User: What chemical problem does this site on a DUF2384 domain-containing protein from unclassified Betaproteobacteria pose?

The target is MNFDSMPAVLTHPIHADIGGSKVSLARLAELLALPRVPKAERDLPEIVARRVAPEAIYRLIDAGIAARYLEFIIPPRTLSHRKHRGERLTLDESDRAVRAARLLALADTIFGDHTKALVWLSAPASQFAGKSAFELMVSEAGARLVEEALLRVDEGYFA

The starting minibinder is MKKILLELLKKLIEKLKEYGVPVPNEYELEPIDGDDYTAAELMEKIAEAVAKAKELAKSIKDEDKRYKVKGEIAEARDEALKEFFKELEKK

Predicted structure:
Amino acid sequence: MNFDSMPAVLTHPIHADIGGSKVSLARLAELLALPRVPKAERDLPEIVARRVAPEAIYRLIDAGIAARYLEFIIPPRTLSHRKHRGERLTLDESDRAVRAARLLALADTIFGDHTKALVWLSAPASQFAGKSAFELMVSEAGARLVEEALLRVDEGYFA
Amino acid sequence: MKKILLELLKKLIEKLKEYGVPVPNEYELEPIDGDDYTAAELMEKIAEAVAKAKELAKSIKDEDKRYKVKGEIAEARDEALKEFFKELEKK
């Protein structure tokens, strides 16, 4: 079942079995402005359900995600409104922010260098039909393709 | 390859100046002598230009404006990288 293909949050035994999770939980907490480091990626659904603070968007900007991808997560006027009123992101906005943060954290781990991770995520690739990983992550299906490609890079396959 | 860096620097300097950020002479366009950049050299120069632009943007006191400029800096980097990979694939 495609809905039951279980995002990495729900099925991480495979990642743990091959040398532990490749997604740094400390990096996720940093990127999402979380009050504490999650104990495992299985905590991410609850983090999304409680909704993420708008500061996470500013953290993703600091991490180097381009403005047009952040607009997909939350429009700038909406972000300003949330911040002014002290409101959290919606469920959907939080899910998109967690998706972006998770892929960036995964790339950071795999490349061991944040600049190399950003270059890889930004590069148009034939495996992505000429799109970049950042362009694909705007959808859940695209984000899965990006994660699969990142794991192949970690295992020595060309991207 | 040098052309891609020059366009990036021009855009970064223009954006920083729009927000009143002083741009030091050493950040402005370097003299470009000799042979073109290798792919590795261009990547390094792009990273350096972006890192410096983000550092200069720290002087913007208004938090919303500061983060807007940082997002635009990242957009400019992404456009430069797209042109870079487009050039590599022509060969």

Advisor: The site is mostly helical and mixes hydrophobic side chains with charges of both signs, so a binder must cover greasy surface without stranding polar groups. Every structure and effect described here is computed, with no measurement behind it.

User: Are the binder mutations Y67A and F85D together likely to strengthen binding?

Advisor: No, they probably weaken it. Both remove aromatic rings from the binder's third helix, but neither the start nor the mutant docks convincingly, so contacts cannot explain the drop.

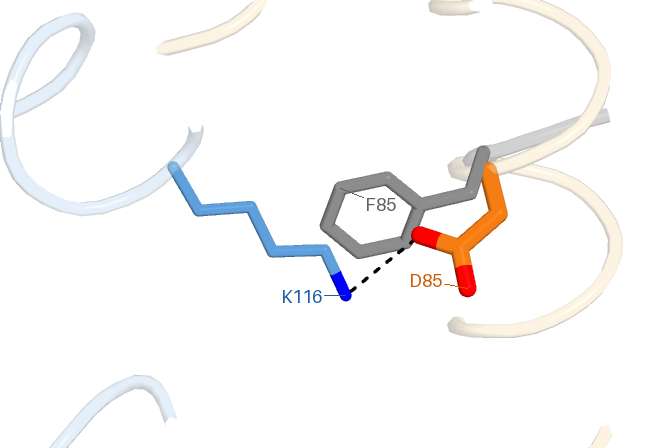
F85D near target K116, with the old side chain gray, the new one orange and target residues blue, as in every close-up. Dashes in these pictures mark polar contacts in a single prediction; the description keeps to bonds found in a majority of the models.

User: Does E75V raise, lower or preserve binding?

Advisor: It is predicted to lower it. Valine removes a charge and suits helices less well, but without a reliable pose the cause is uncertain.

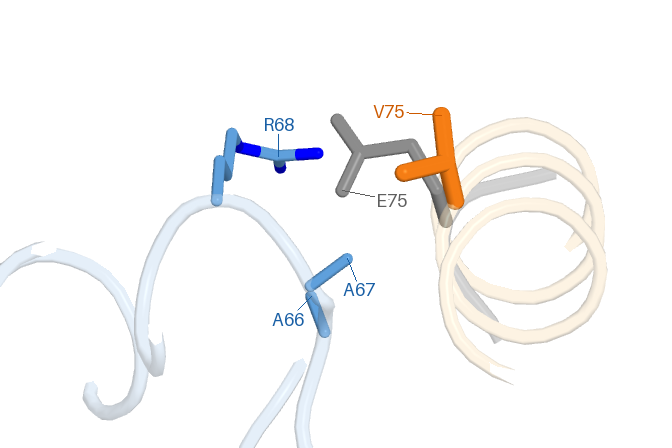
E75V beside target A66, A67 and R68.

User: Would E75D bind better or worse than the start?

Advisor: Neither; it is predicted to be about the same, still with no settled pose. Aspartate keeps the charge that valine removes, hinting that charge matters more than length here. The start stays.

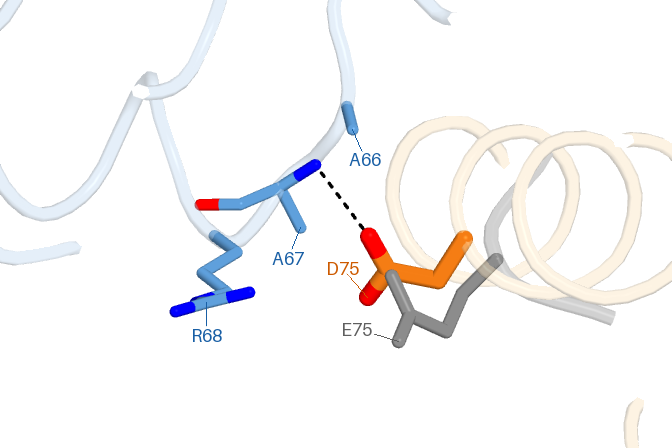
E75D beside target A66, A67 and R68.

User: Are M43K and D78I likely to strengthen binding?

Advisor: Yes, likely, and a defined pose emerges. K43, on the second helix, forms a salt bridge with target D113 and rests against target T115. I78, on the third, packs against target S122, where aspartate might be costly to bury. Either could be responsible, and both enter the best design so far.

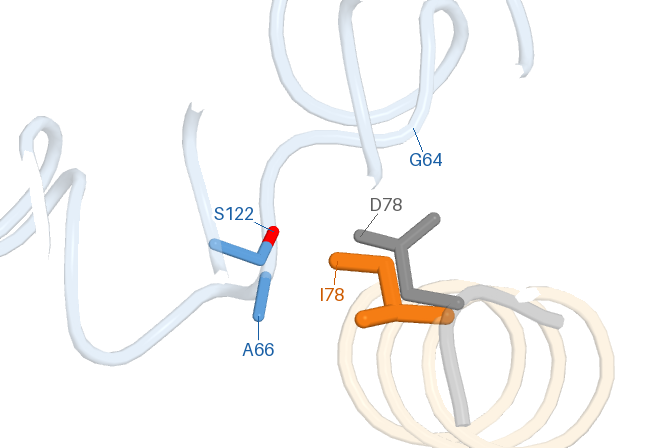
D78I with target G64, A66 and S122, the two designs superimposed.

User: What do E63A and R77M do to binding?

Advisor: They are predicted to lower it, and the pose becomes unreliable. On the third helix, binder E63 hydrogen-bonds to target Y58 and pairs with target K83, while binder R77 hydrogen-bonds to the backbone of target A63. Neither replacement side chain can supply those bonds, though the two losses cannot be separated.

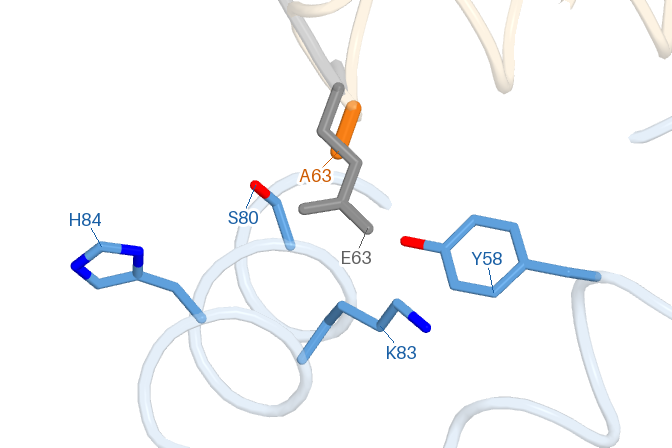
E63A among target Y58, S80, K83 and H84.

User: Would D64E bind better or worse than the best design so far?

Advisor: Better, by prediction, so it is kept. This third-helix residue trades a hydrogen bond to target S80 for packing against target R77. Binder K70 also gains contact with target D62, and binder E75 with target A66. Glutamate's longer reach and greater helix preference may help seat the helix.

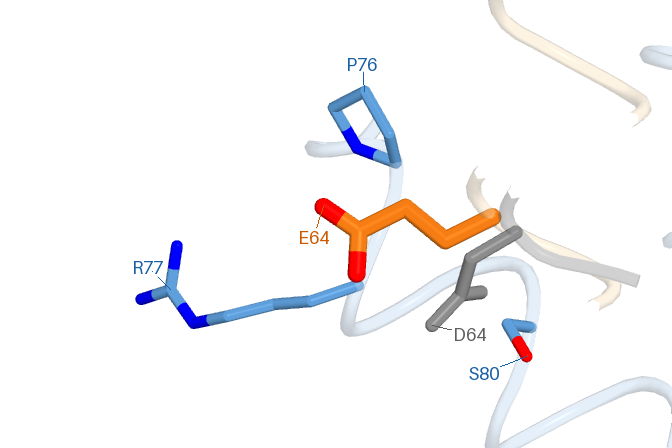
D64E near target P76, R77 and S80.

User: Is combining E63W, K82Q and F85Y likely to strengthen binding?

Advisor: No, it probably weakens it greatly, leaving no trustworthy pose. Beforehand, binder E63 bonds to target Y58, K82 lies against target S122, and F85 covers target T115, K116 and V119. A bulky tryptophan in the polar spot at 63 is a plausible culprit, but the blame could be shared.

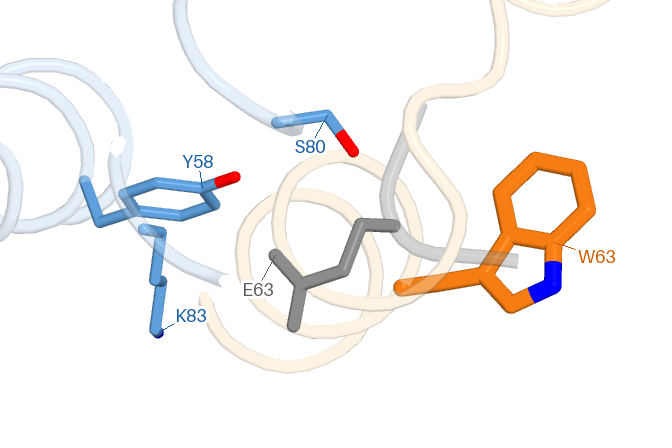
E63W with target Y58, S80 and K83, the two designs superimposed.

User: Do A47E and K54Q raise, lower or preserve binding?

Advisor: They are predicted to raise it, and both second-helix mutations are kept. E47 reaches target T115, where alanine has no lasting contact. Q54 gives up lysine's backbone hydrogen bond to target D62 and only grazes the target. Elsewhere, binder E63 and Y67 gain hydrogen bonds involving backbone atoms, while K70 and L81 lose some packing. The gain may reflect this wider resettling.

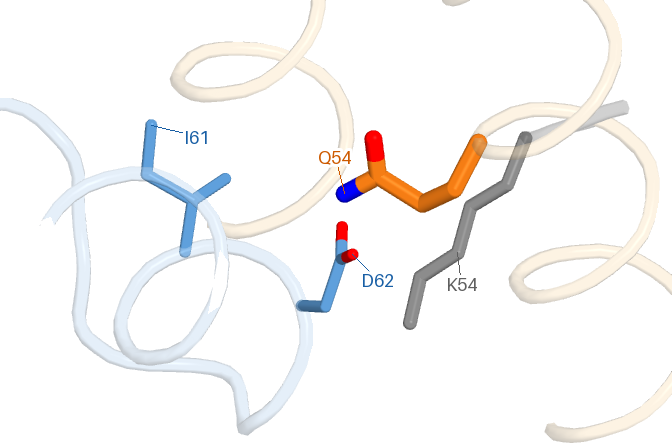
K54Q beside target I61 and D62.

User: Would a mutant with K70S and R77K bind better or worse?

Advisor: Much worse, the prediction says. On the third helix, S70 touches target I61 but lacks lysine's packing on target Y58 and salt bridge to target D62. K77 still meets target L118 but loses arginine's hydrogen bonds to the target backbone at D62 and A63. Arginine's branched tip can bridge several carbonyls, so keeping the charge may not suffice, although the shrinkage at 70 could also be responsible.

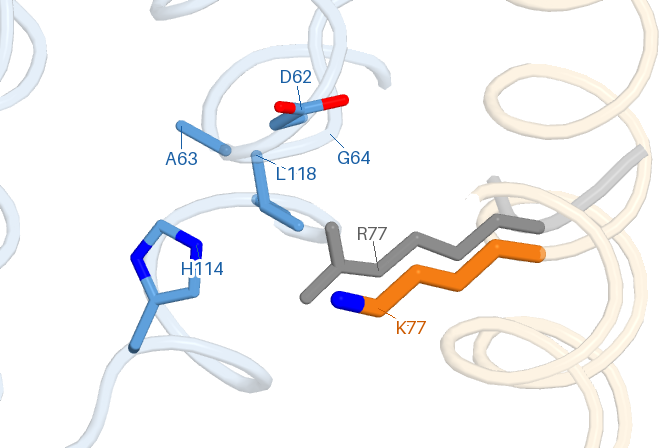
R77K with target D62, A63, G64, H114 and L118.

User: Is E63P likely to strengthen binding?

Advisor: No, it probably weakens it sharply, and no dependable pose remains. Glutamate here hydrogen-bonds to target Y58, packs against target S80 and forms a salt bridge with target K83. Proline lacks the carboxylate and can distort the helix. This lone mutation, alongside the alanine and tryptophan mutants, suggests that E63 is an anchor.

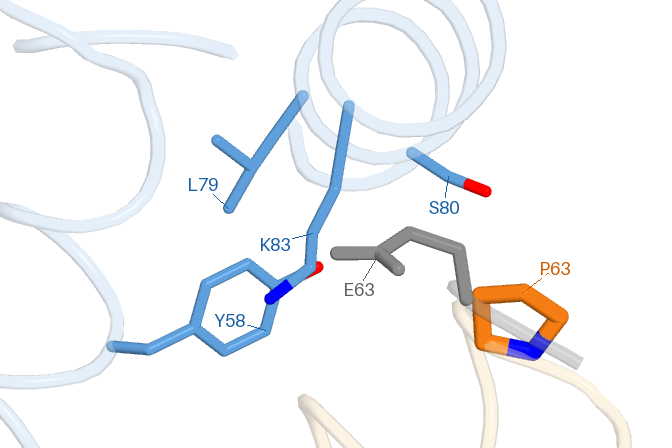
E63P among target Y58, L79, S80 and K83.

User: How do G71S and F85Y affect binding?

Advisor: They are predicted to raise it, and both carry forward. On the third helix, glycine only brushes the target, whereas S71 packs against target A67 and hydrogen-bonds to its backbone. Y85 keeps the ring's contacts and adds a hydrogen bond to target T115, although binder E64 loses its packing. Tyrosine is evidently tolerated, pointing to E63W or K82Q in the earlier triple mutant.

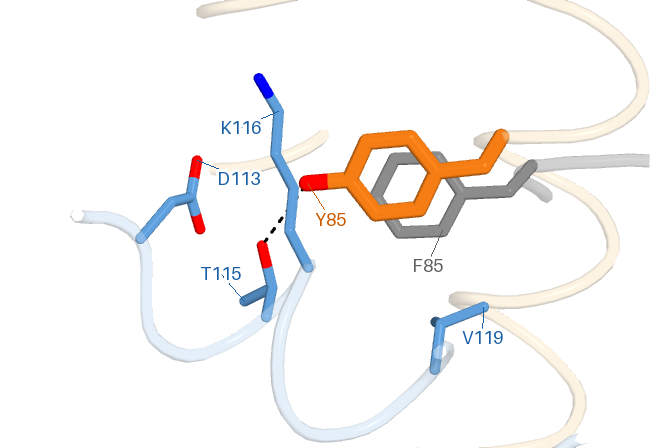
F85Y with target D113, T115, K116 and V119.

User: Would K70L with Y85F bind better or worse than the best design so far?

Advisor: Neither; predicted binding is about the same, so K70 and Y85 stay. L70 still packs on target Y58 without the salt bridge to target D62, and F85 keeps its packing without the bond to target T115. Unless the effects cancel, bulk matters more than the polar tip at both positions. That hints that S71 drives the preceding gain.

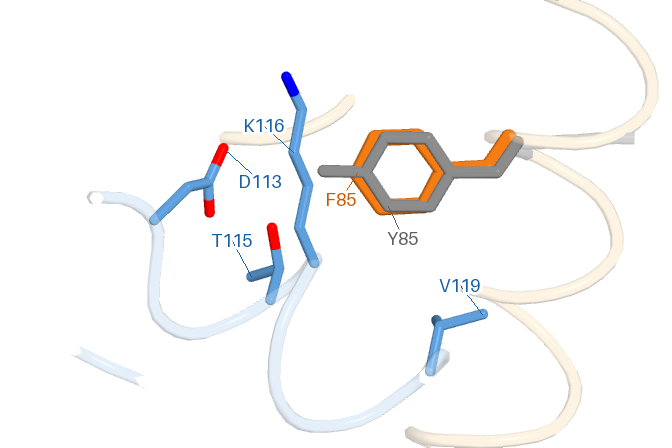
Y85F with target D113, T115, K116 and V119.

User: Are K43D, E64I and E75Q likely to strengthen binding?

Advisor: No, they probably weaken it severely, and the docking becomes uncertain. D43 puts an acid where lysine pairs with target D113, and Q75 removes the charge that pairs with target R68. Binder E64 has only glancing contact before its replacement. Losing two salt bridges is a reasonable explanation, though no mutation is isolated.

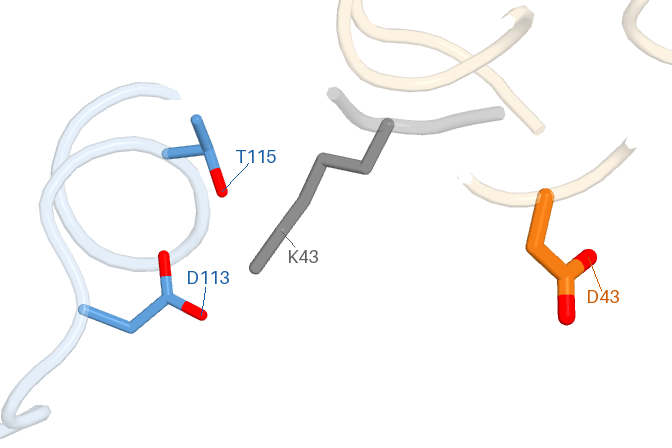
K43D near target D113 and T115, the two designs superimposed.

User: Do E47D, Y67E and A74G raise, lower or preserve binding?

Advisor: They are predicted to lower it greatly, with no credible pose left. Binder Y67, on the third helix, fills a largely hydrophobic patch of target Y58, I61, A67, P76 and L79, which should suit glutamate poorly. The other mutations shorten the side chain touching target T115 and remove the methyl against target G64, so all three may contribute.

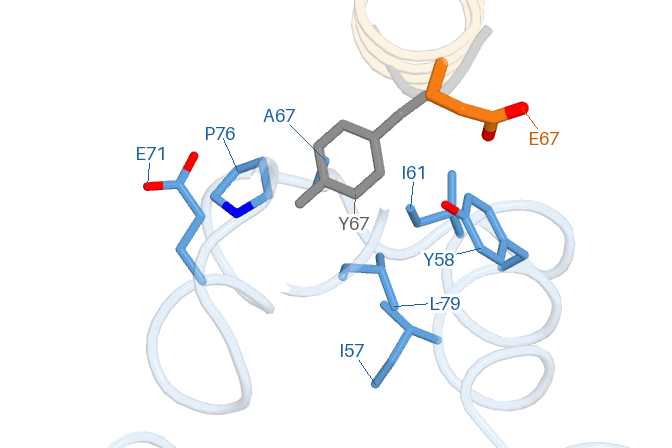
Y67E among target I57, Y58, I61, A67, E71, P76 and L79.

User: Would a mutant with T38S, R66K and Y67I bind better or worse?

Advisor: Better, as modelled, and all three are kept. Binder I67 touches fewer residues than tyrosine but holds target Y58, P76 and L79, suggesting that a nonaromatic hydrophobe suffices. Its neighbor K66 packs on target Y58, whereas arginine sits near the like charge of target K83, so repulsion may ease. Binder position 38, in a loop, makes no lasting contact either way. The credit cannot be divided.

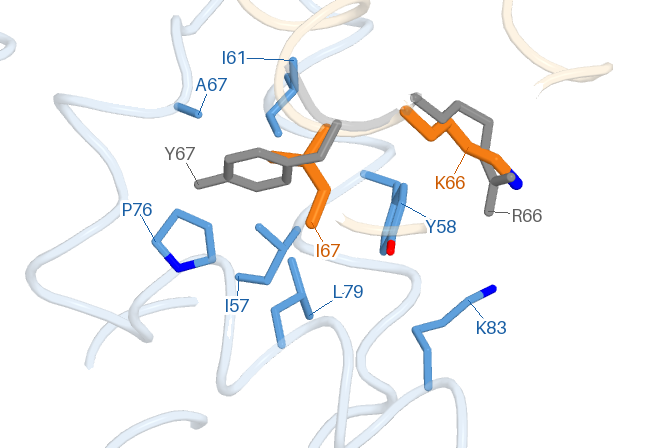
Y67I and R66K with target I57, Y58, I61, A67, P76, L79 and K83.

User: Which design is best overall, and what does this target want?

Advisor: That last mutant is best, with a confidently modelled interface and far better predicted binding than the start.

Its sequence is MKKILLELLKKLIEKLKEYGVPVPNEYELEPIDGDDYSAAELKEKIEEAVAKAQELAKSIKDEEKKIKVKSEIAEARIEALKEFYKELEKK

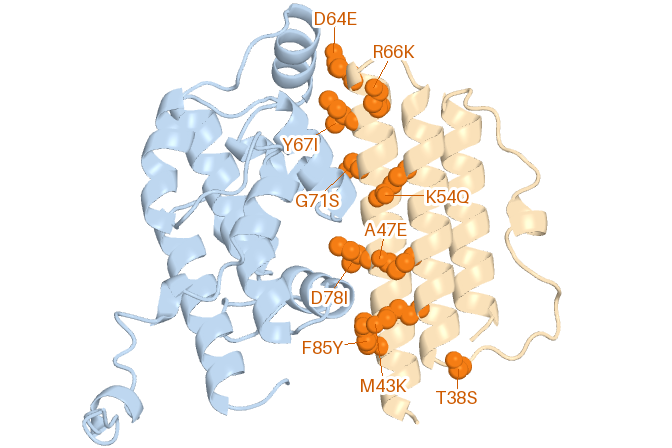
The final complex, with the target pale blue, the binder pale orange and side chains that differ from the start as orange spheres.

The predictions favor an interface carried by the binder's third helix. They favor glutamate at 63 by target Y58 and K83, glutamate over aspartate at 64, and arginine at 77 for the target backbone at D62 and A63. For packing, they favor a hydrophobe at 67 against target Y58, P76 and L79, a sizable side chain at 70, isoleucine at 78 and an aromatic ring at 85. Serine at 71 suits the target backbone at A67. Complementary charges complete the fit, with binder K43 facing target D113 and an acid at 75 facing target R68.

They disfavor proline at 63 most clearly, and valine at 75. Less certainly, since these mutations come in groups, they disfavor other replacements of E63 or R77, acids at 43, 67 or 85, and shrinking 70 or 74.